# A Minibinder at the Surface of a Bacterial 8-oxo-dGTP Diphosphatase

Target sequence: MKFPVIPVSSGLIIQNNKVLIGLRSENDNGGGLWEFPGGKIEIDESSEEAVIRELNEELDIVVHKPKKVMQYLHRFKNLIYDIHFFEVISFKGSVKNKVHDELKWTDLASINNYNFISGDLLIIEGLINNPSLIKGLE

Starting binder, 86 residues: QESEEKEKLKEMAEIIIELIRRLLGGSKDAKEAIEELEDKKDDFEDLEDLKEEIKKIRKKLDLDDKEIKISFNASLSSIGLPFELQ

Co-folded model of the target and the binder:
């Protein structure tokens, strides 16, 4: 493999039949684009542990038993992201915005109104075309 | 056939090898698919040649798990090899 592979975990946080999306900070790579919250998987950390940690750090919630629903490789420039994507239905705490320029609860049907980072576009396509992947929105 | 085009096809094959390893683990069918791609990765002539090989491998892997199928197809789309689910 010529390109470094960077493992990441992110979550589809579901409450009241809506999903949480975050606007990336203008100071970050991908600033001005929306994302599903998450981050890099650290050394000796599982993808599940990473999504729990990242959602606590970014949103101040304590996630319980997130369910992995997709994993795919996404090439961006000279890097390959190994994206682990989780459904998050059960959590404690109230969502707080600690790192994003904006947080928004939206219907999945309205998700295409938002410009997402390229790494999340195939997640969105997968969810729209395969609603059975997600149990919290049925 | 230009050396740059062959290098791109080899890179795509290497990404697919990594995909099979990460998504399907060490199953016998996954190991065989990886070996076949390793053997051929320097020899693809064009994108259609690579697509035909990936089609054979998808059939061999018999991806019945919906989450795995969607994940596999998403990865292929991300590198310019979109396939429809069957």
């Amino acid at each position: 493999m010529k390109f470094p592979v960077i493992p990441v975990s992110s979550g589809l946080i579901i409450q009241n039949n809506k999903v949480l999306i975050g606007l990336r900070s203008e100071n970050d790579n991908g600033g001005g684009l929306w994302e599903f919250p998450g981050g890099k998987i650290e050394i000796d950390e599982s993808s599940e542990e990473a999504v729990i940690r990242e959602l606590n750090e970014e949103l101040d919630i304590v996630v319980h038993k997130p369910k992995k629903v997709m994993q795919y490789l996404h090439r961006f420039k000279n890097l390959i992201y190994d994206i682990h994507f989780f459904e998050v239905i059960s959590f404690k705490g109230s969502v707080k915005n600690k790192v994003h320029d904006e947080l928004k609860w939206t219907d999945l049907a309205s998700i295409n109104n938002y410009n997402f980072i390229s790494g999340d576009l195939l997640i969105i396509e997968g969810l729209i075309n395969n609603p059975s992947l997600i149990k919290g929105l049925e | 056939q230009e050396s740059e085009e062959k290098e791109k096809l080899k890179e795509m094959a290497e990404i697919i090898i990594e995909l099979i390893r990460r998504l399907l683990g060490g199953s016998k069918d996954a190991k065989e698919a990886i070996e076949e791609l390793e053997d051929k990765k320097d020899d693809f002539e064009d994108l259609e040649d690579l697509k035909e090989e990936i089609k054979k491998i998808r059939k061999k892997l018999d991806l019945d798990d919906k989450e795995i199928k969607i994940s596999f197809n998403a990865s292929l789309s991300s590198i310019g090899l979109p396939f429809e689910l069957q």

The site on this 8-oxo-dGTP diphosphatase is a stretch of β-strands flanked by the N-terminus and a helical region. Binder helix 1 covers target Phe3, Val5, Leu73 and Ile80, and forms salt bridges with target Lys2, Arg75 and Asp82. Binder helix 4 hydrogen-bonds through serines to the backbone of target Gln71, Leu73 and Arg75, and rests against target Leu122 and Leu133.

All structures and binding outcomes here are computed, not measured.

## Round 1: Ala74→Lys

Should the binder carry Ala74→Lys, its predicted affinity falls. On helix 4, the alanine fits against target Tyr72 and Leu122. Lysine gains a salt bridge to target Glu125 but leaves Tyr72, and its neighbors lose packing too, suggesting that close fit matters more here than charge pairing.

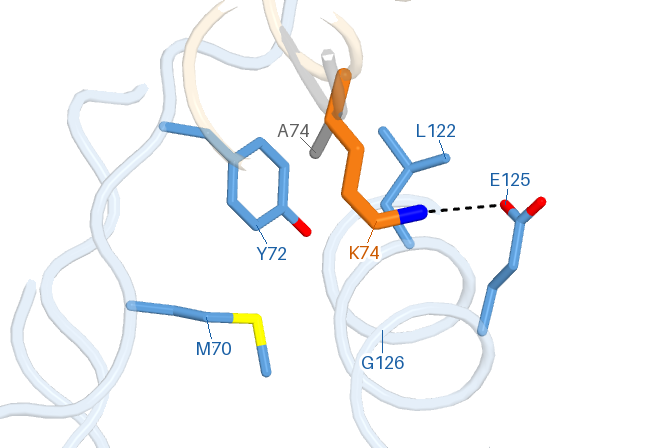
Ala74→Lys, with the old side chain gray, the new one orange, and target residues including Tyr72, Leu122 and Glu125 blue. Here and below, any dashes link polar atoms that lie close in one sampled model; the discussion ignores those that don't recur across predictions.

## Round 2: Leu23→Phe

For the Leu23→Phe variant, computed binding shows a loss relative to the best design so far. The ring keeps this helix 1 position's contact with target Gln71 and adds Tyr72, while binder Ile15 parts from target Met1. The extra bulk may shift the helix.

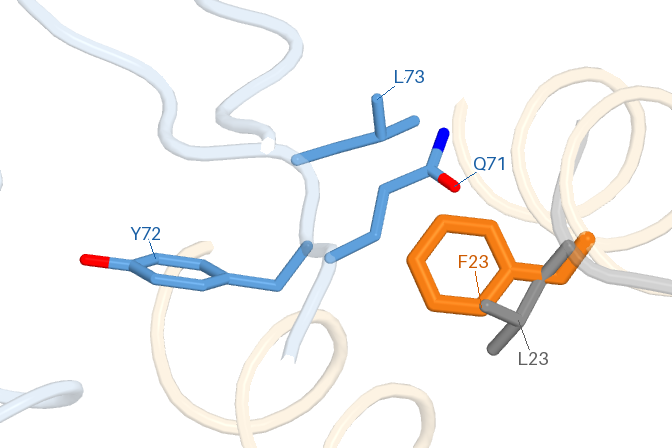
Leu23→Phe beside target Gln71, Tyr72 and Leu73.

## Round 3: Glu67→Asn and Ser71→Gly

Together, Glu67→Asn and Ser71→Gly appear highly detrimental to predicted binding. On helix 4, Glu67 originally touches target Leu133, and Ser71 hydrogen-bonds to the backbone of target Gln71. The variant cannot be placed reliably, so its contacts offer no explanation, and neither substitution can be blamed alone.

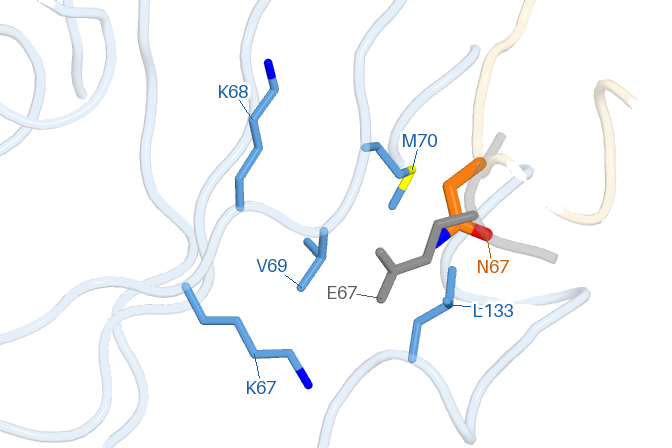
Glu67→Asn near target Val69, Met70 and Leu133.

## Round 4: Leu23→Met and Ser75→Ala

With Leu23→Met and Ser75→Ala, affinity is expected to fall sharply. No dependable model of the complex emerges. Alanine lacks the hydroxyl that links binder Ser75 to the backbone of target Leu73, a plausible cost, although methionine could also disturb packing against target Gln71.

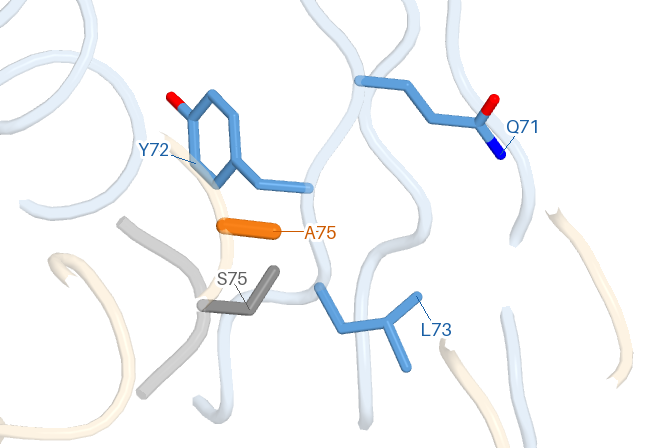
Ser75→Ala opposite target Gln71, Tyr72 and Leu73.

## Round 5: Ile70→Met

Modelled binding of the Ile70→Met variant falls short of the best design so far. Methionine retains this helix 4 position's contacts with target Asn130 and Leu133 and also reaches Met70 and Gly126. However, binder Ile15 loses target Met1 and binder Ser77 loses target Leu122, which may outweigh the additions.

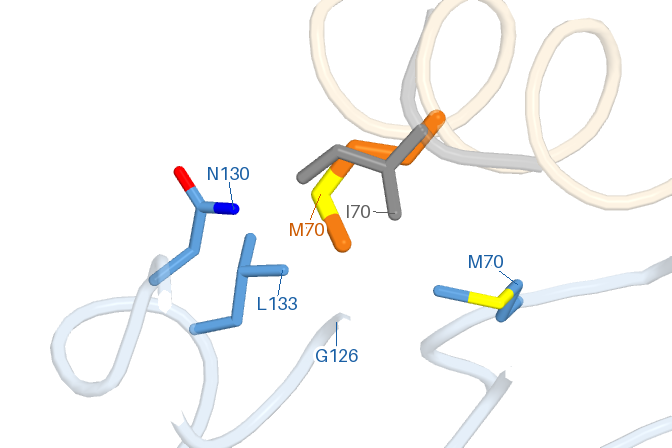
Ile70→Met among target Met70, Gly126, Asn130 and Leu133.

## Round 6: Leu23→Ala and Glu67→Asp

Leu23→Ala with Glu67→Asp appears detrimental to computed binding. The shorter side chains still touch target Gln71 and Leu133, respectively, while binder Ile15 loses target Met1. They may bury less surface, but their effects cannot be separated.

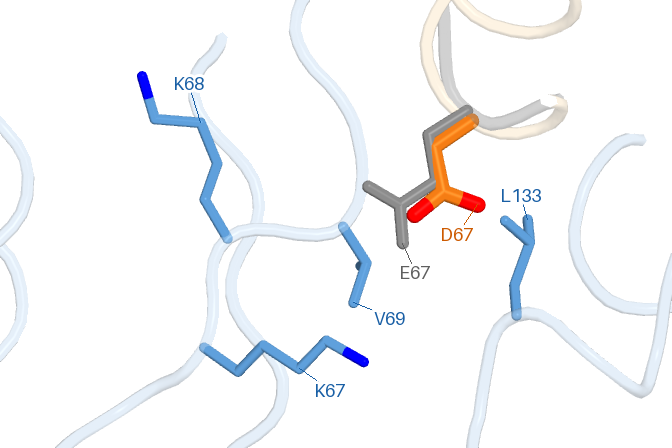
Glu67→Asp near target Val69 and Leu133.

## Round 7: Ile15→His

Should the binder carry Ile15→His, its predicted affinity drops steeply. From helix 1, isoleucine lies against target Met1 and Ile80; with histidine, the binding arrangement becomes uncertain. A polar ring probably suits this hydrophobic patch poorly.

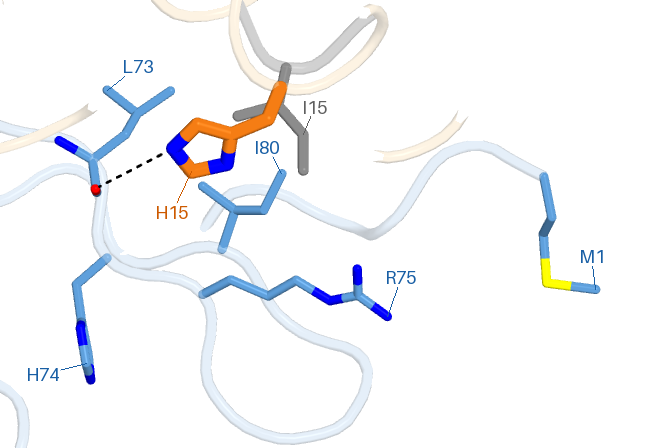
Ile15→His near target Met1, Leu73 and Ile80.

## Round 8: Ser77→Lys and Phe83→Leu

For Ser77→Lys with Phe83→Leu, the computed result is a gain in binding over the best design so far. On helix 4, lysine keeps serine's contact with target Leu122 and adds a salt bridge to Glu125. Binder position 83, in a loop, makes no lasting target contact before or after. The bridge is a plausible cause, though neither substitution is tested alone. Both are carried forward.

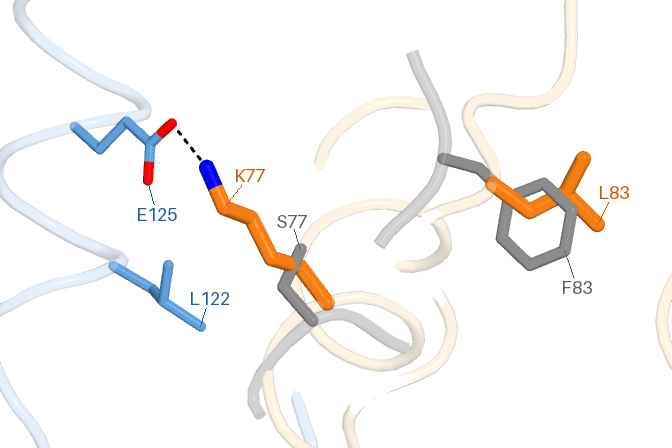
Ser77→Lys and Phe83→Leu, with target Leu122 and Glu125.

## Round 9: Leu23→Gln

Leu23→Gln appears unfavorable for predicted binding. Glutamine still lies against target Gln71 and adds a hydrogen bond to its backbone. That bond may not repay the cost of drawing an amide out of water.

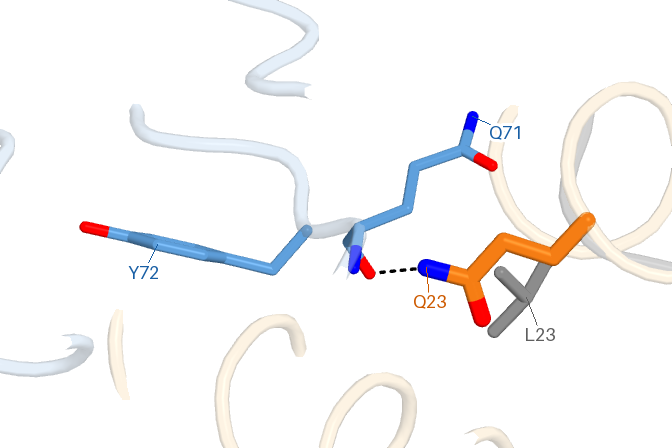
Leu23→Gln beside target Gln71 and Tyr72.

## Round 10: Glu67→Asn

With Glu67→Asn alone, affinity is expected to hold about steady. Asparagine keeps target Leu133 and adds Val69, while binder Ile70 reaches target Met70. The negative charge seems dispensable, but the substitution is not retained.

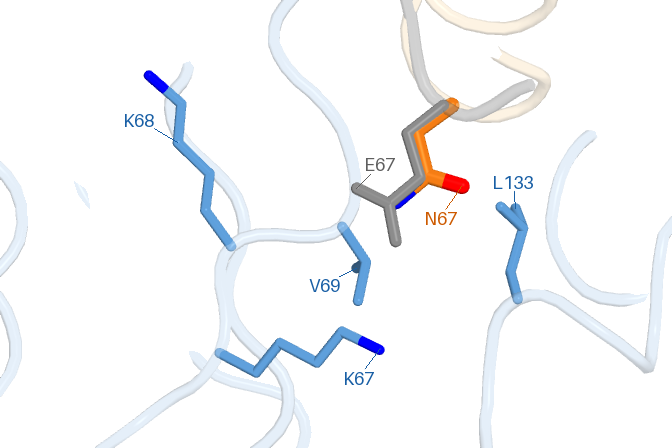
Glu67→Asn near target Lys67, Lys68, Val69 and Leu133.

## Round 11: Glu11→Lys and Glu67→Asp

For Glu11→Lys with Glu67→Asp, modelled binding shows a large loss relative to the best design so far. On helix 1, Glu11 rests on target Phe3 and pairs with Arg75, whereas the variant finds no trustworthy placement. Repulsion between lysine and that arginine is a likely factor, though the aspartate may contribute.

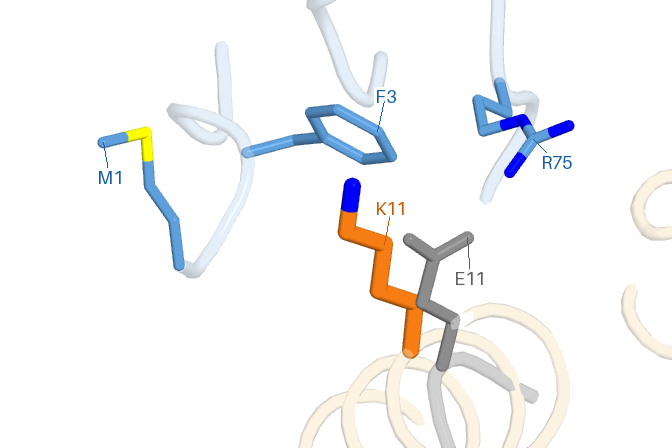
Glu11→Lys near target Met1, Phe3 and Arg75.

## Round 12: Arg22→Gly

Arg22→Gly appears severely detrimental to predicted binding. Glycine can neither cover target Val5 nor form arginine's salt bridge with target Asp82, and the modelled complex becomes unreliable. Its flexibility may also destabilize helix 1.

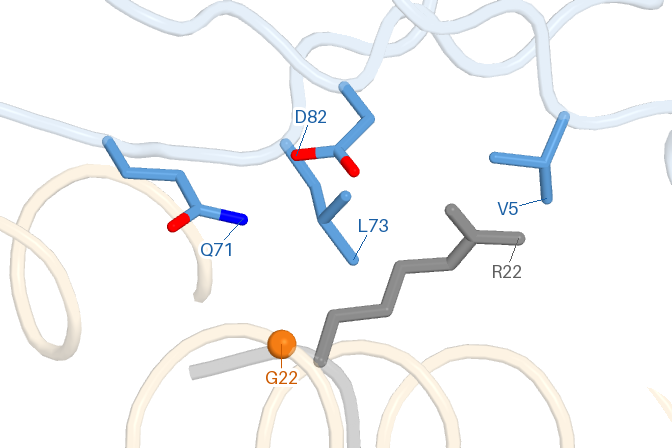
Arg22→Gly near target Val5, Leu73 and Asp82.

## Round 13: Leu23→Pro

Should the binder carry Leu23→Pro, its computed affinity falls sharply. Proline only grazes target Gln71, and binder Glu18 loses contact with target Leu73. Lacking a backbone amide hydrogen, proline probably distorts this end of helix 1.

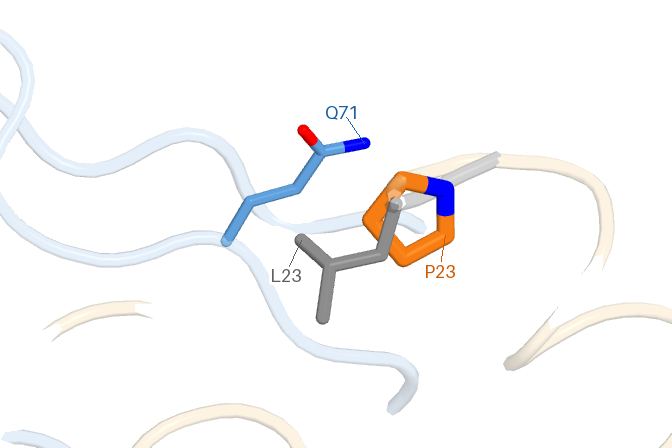
Leu23→Pro beside target Gln71.

## Round 14: Ser71→Gly

For the Ser71→Gly variant, predicted binding shows a large gain over the best design so far, and the substitution is carried forward. Glycine gives up the hydrogen bond to target Gln71 and merely brushes that strand. Yet binder Glu67, Ile70 and Ser75 gain packing against target Val69, Met70 and Leu73, respectively, suggesting that helix 4 settles closer.

Round 3 combined this substitution with Glu67→Asn, before Lys77 and Leu83 entered the binder. Its effect therefore seems to depend on the surrounding sequence.

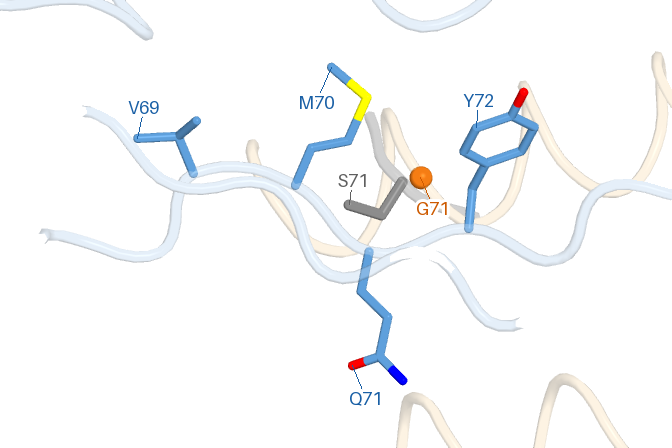
Ser71→Gly opposite target Val69, Met70, Gln71 and Tyr72.

## Round 15: Ile70→Tyr

Ile70→Tyr appears detrimental to modelled binding. Tyrosine keeps target Met70 and hydrogen-bonds to the backbone of Leu122 and Gly126, but abandons Asn130 and Leu133. Binder Lys66 also loses its packing against target Asn130. As with methionine, longer reach seems a poor exchange for isoleucine's compact fit.

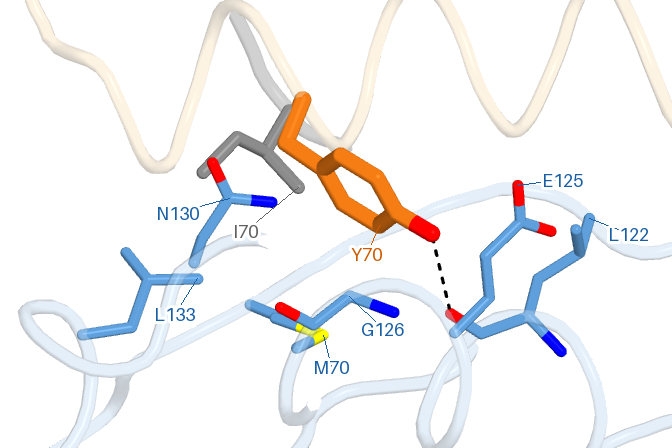
Ile70→Tyr among target Met70, Leu122, Gly126, Asn130 and Leu133.

## Round 16: Lys8→Glu and Gln86→Asn

With Lys8→Glu and Gln86→Asn, affinity is expected to fall. Neither position, on helix 1 and at the C-terminus respectively, touches the target consistently before or after. Binder Glu67 loses target Leu133, but the contacts give no direct explanation.

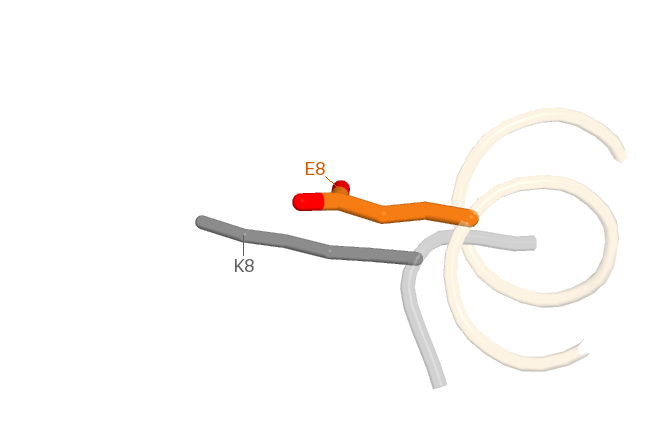
Lys8→Glu, with no target residue near enough to be drawn.

## Round 17: Lys66→Ile

Computed binding of the Lys66→Ile variant falls far below the best design so far. From helix 4, lysine lies along target Asn130 and hydrogen-bonds to Ser132; isoleucine maintains neither contact. Binder Ile70 and Lys77 also lose target Leu133 and Leu122, respectively, suggesting that the long, polar-tipped side chain helps seat the helix.

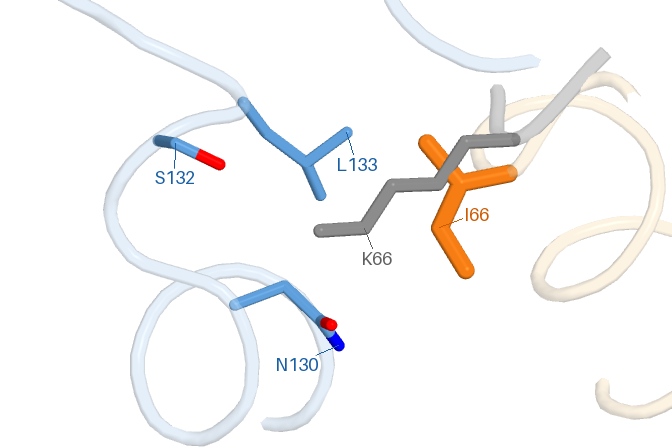
Lys66→Ile near target Asn130, Ser132 and Leu133.

## The resulting design

The best design overall comes from round 14 and carries Ser71→Gly, Ser77→Lys and Phe83→Leu. It is predicted to bind far better than the starting binder, with a confidently modelled interface.

Final sequence: QESEEKEKLKEMAEIIIELIRRLLGGSKDAKEAIEELEDKKDDFEDLEDLKEEIKKIRKKLDLDDKEIKIGFNASLKSIGLPLELQ

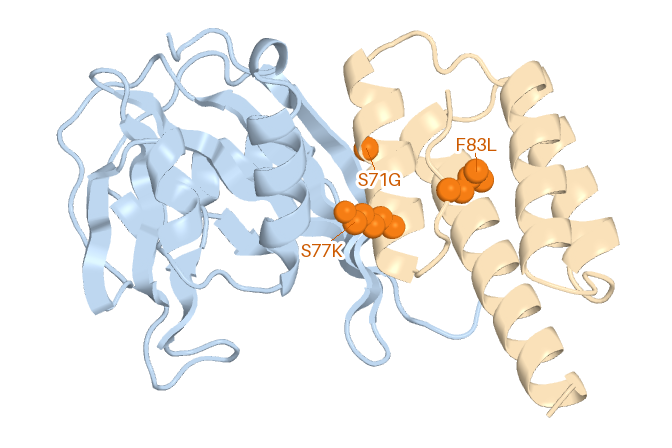
The final complex, with the target pale blue, the binder pale orange, and side chains that differ from the start as orange spheres.

## What this target wants from a binder

On binder helix 1, the predictions favor hydrophobic packing flanked by complementary charges: Ile15 against target Phe3 and Ile80, Glu11 opposite target Arg75, and Arg22 opposite target Asp82. At binder position 23, leucine is preferred to an aromatic ring, an amide or proline.

On binder helix 4, they favor small residues facing the target strand: Gly71 and Ala74, with Ser75 and Ser78 supplying hydrogen bonds, although neither serine is tested alone. Toward the target's helical region, they favor compact, hydrophobic Ile70 between two lysines, Lys66 reaching target Ser132 and Lys77 pairing with target Glu125.

The predictions argue against breaking helix 1's salt bridges, putting a polar ring in its hydrophobic patch, or enlarging binder positions 70 and 74. An added hydrogen bond or salt bridge is not enough by itself; the favored designs also preserve or extend the packing around the changed position.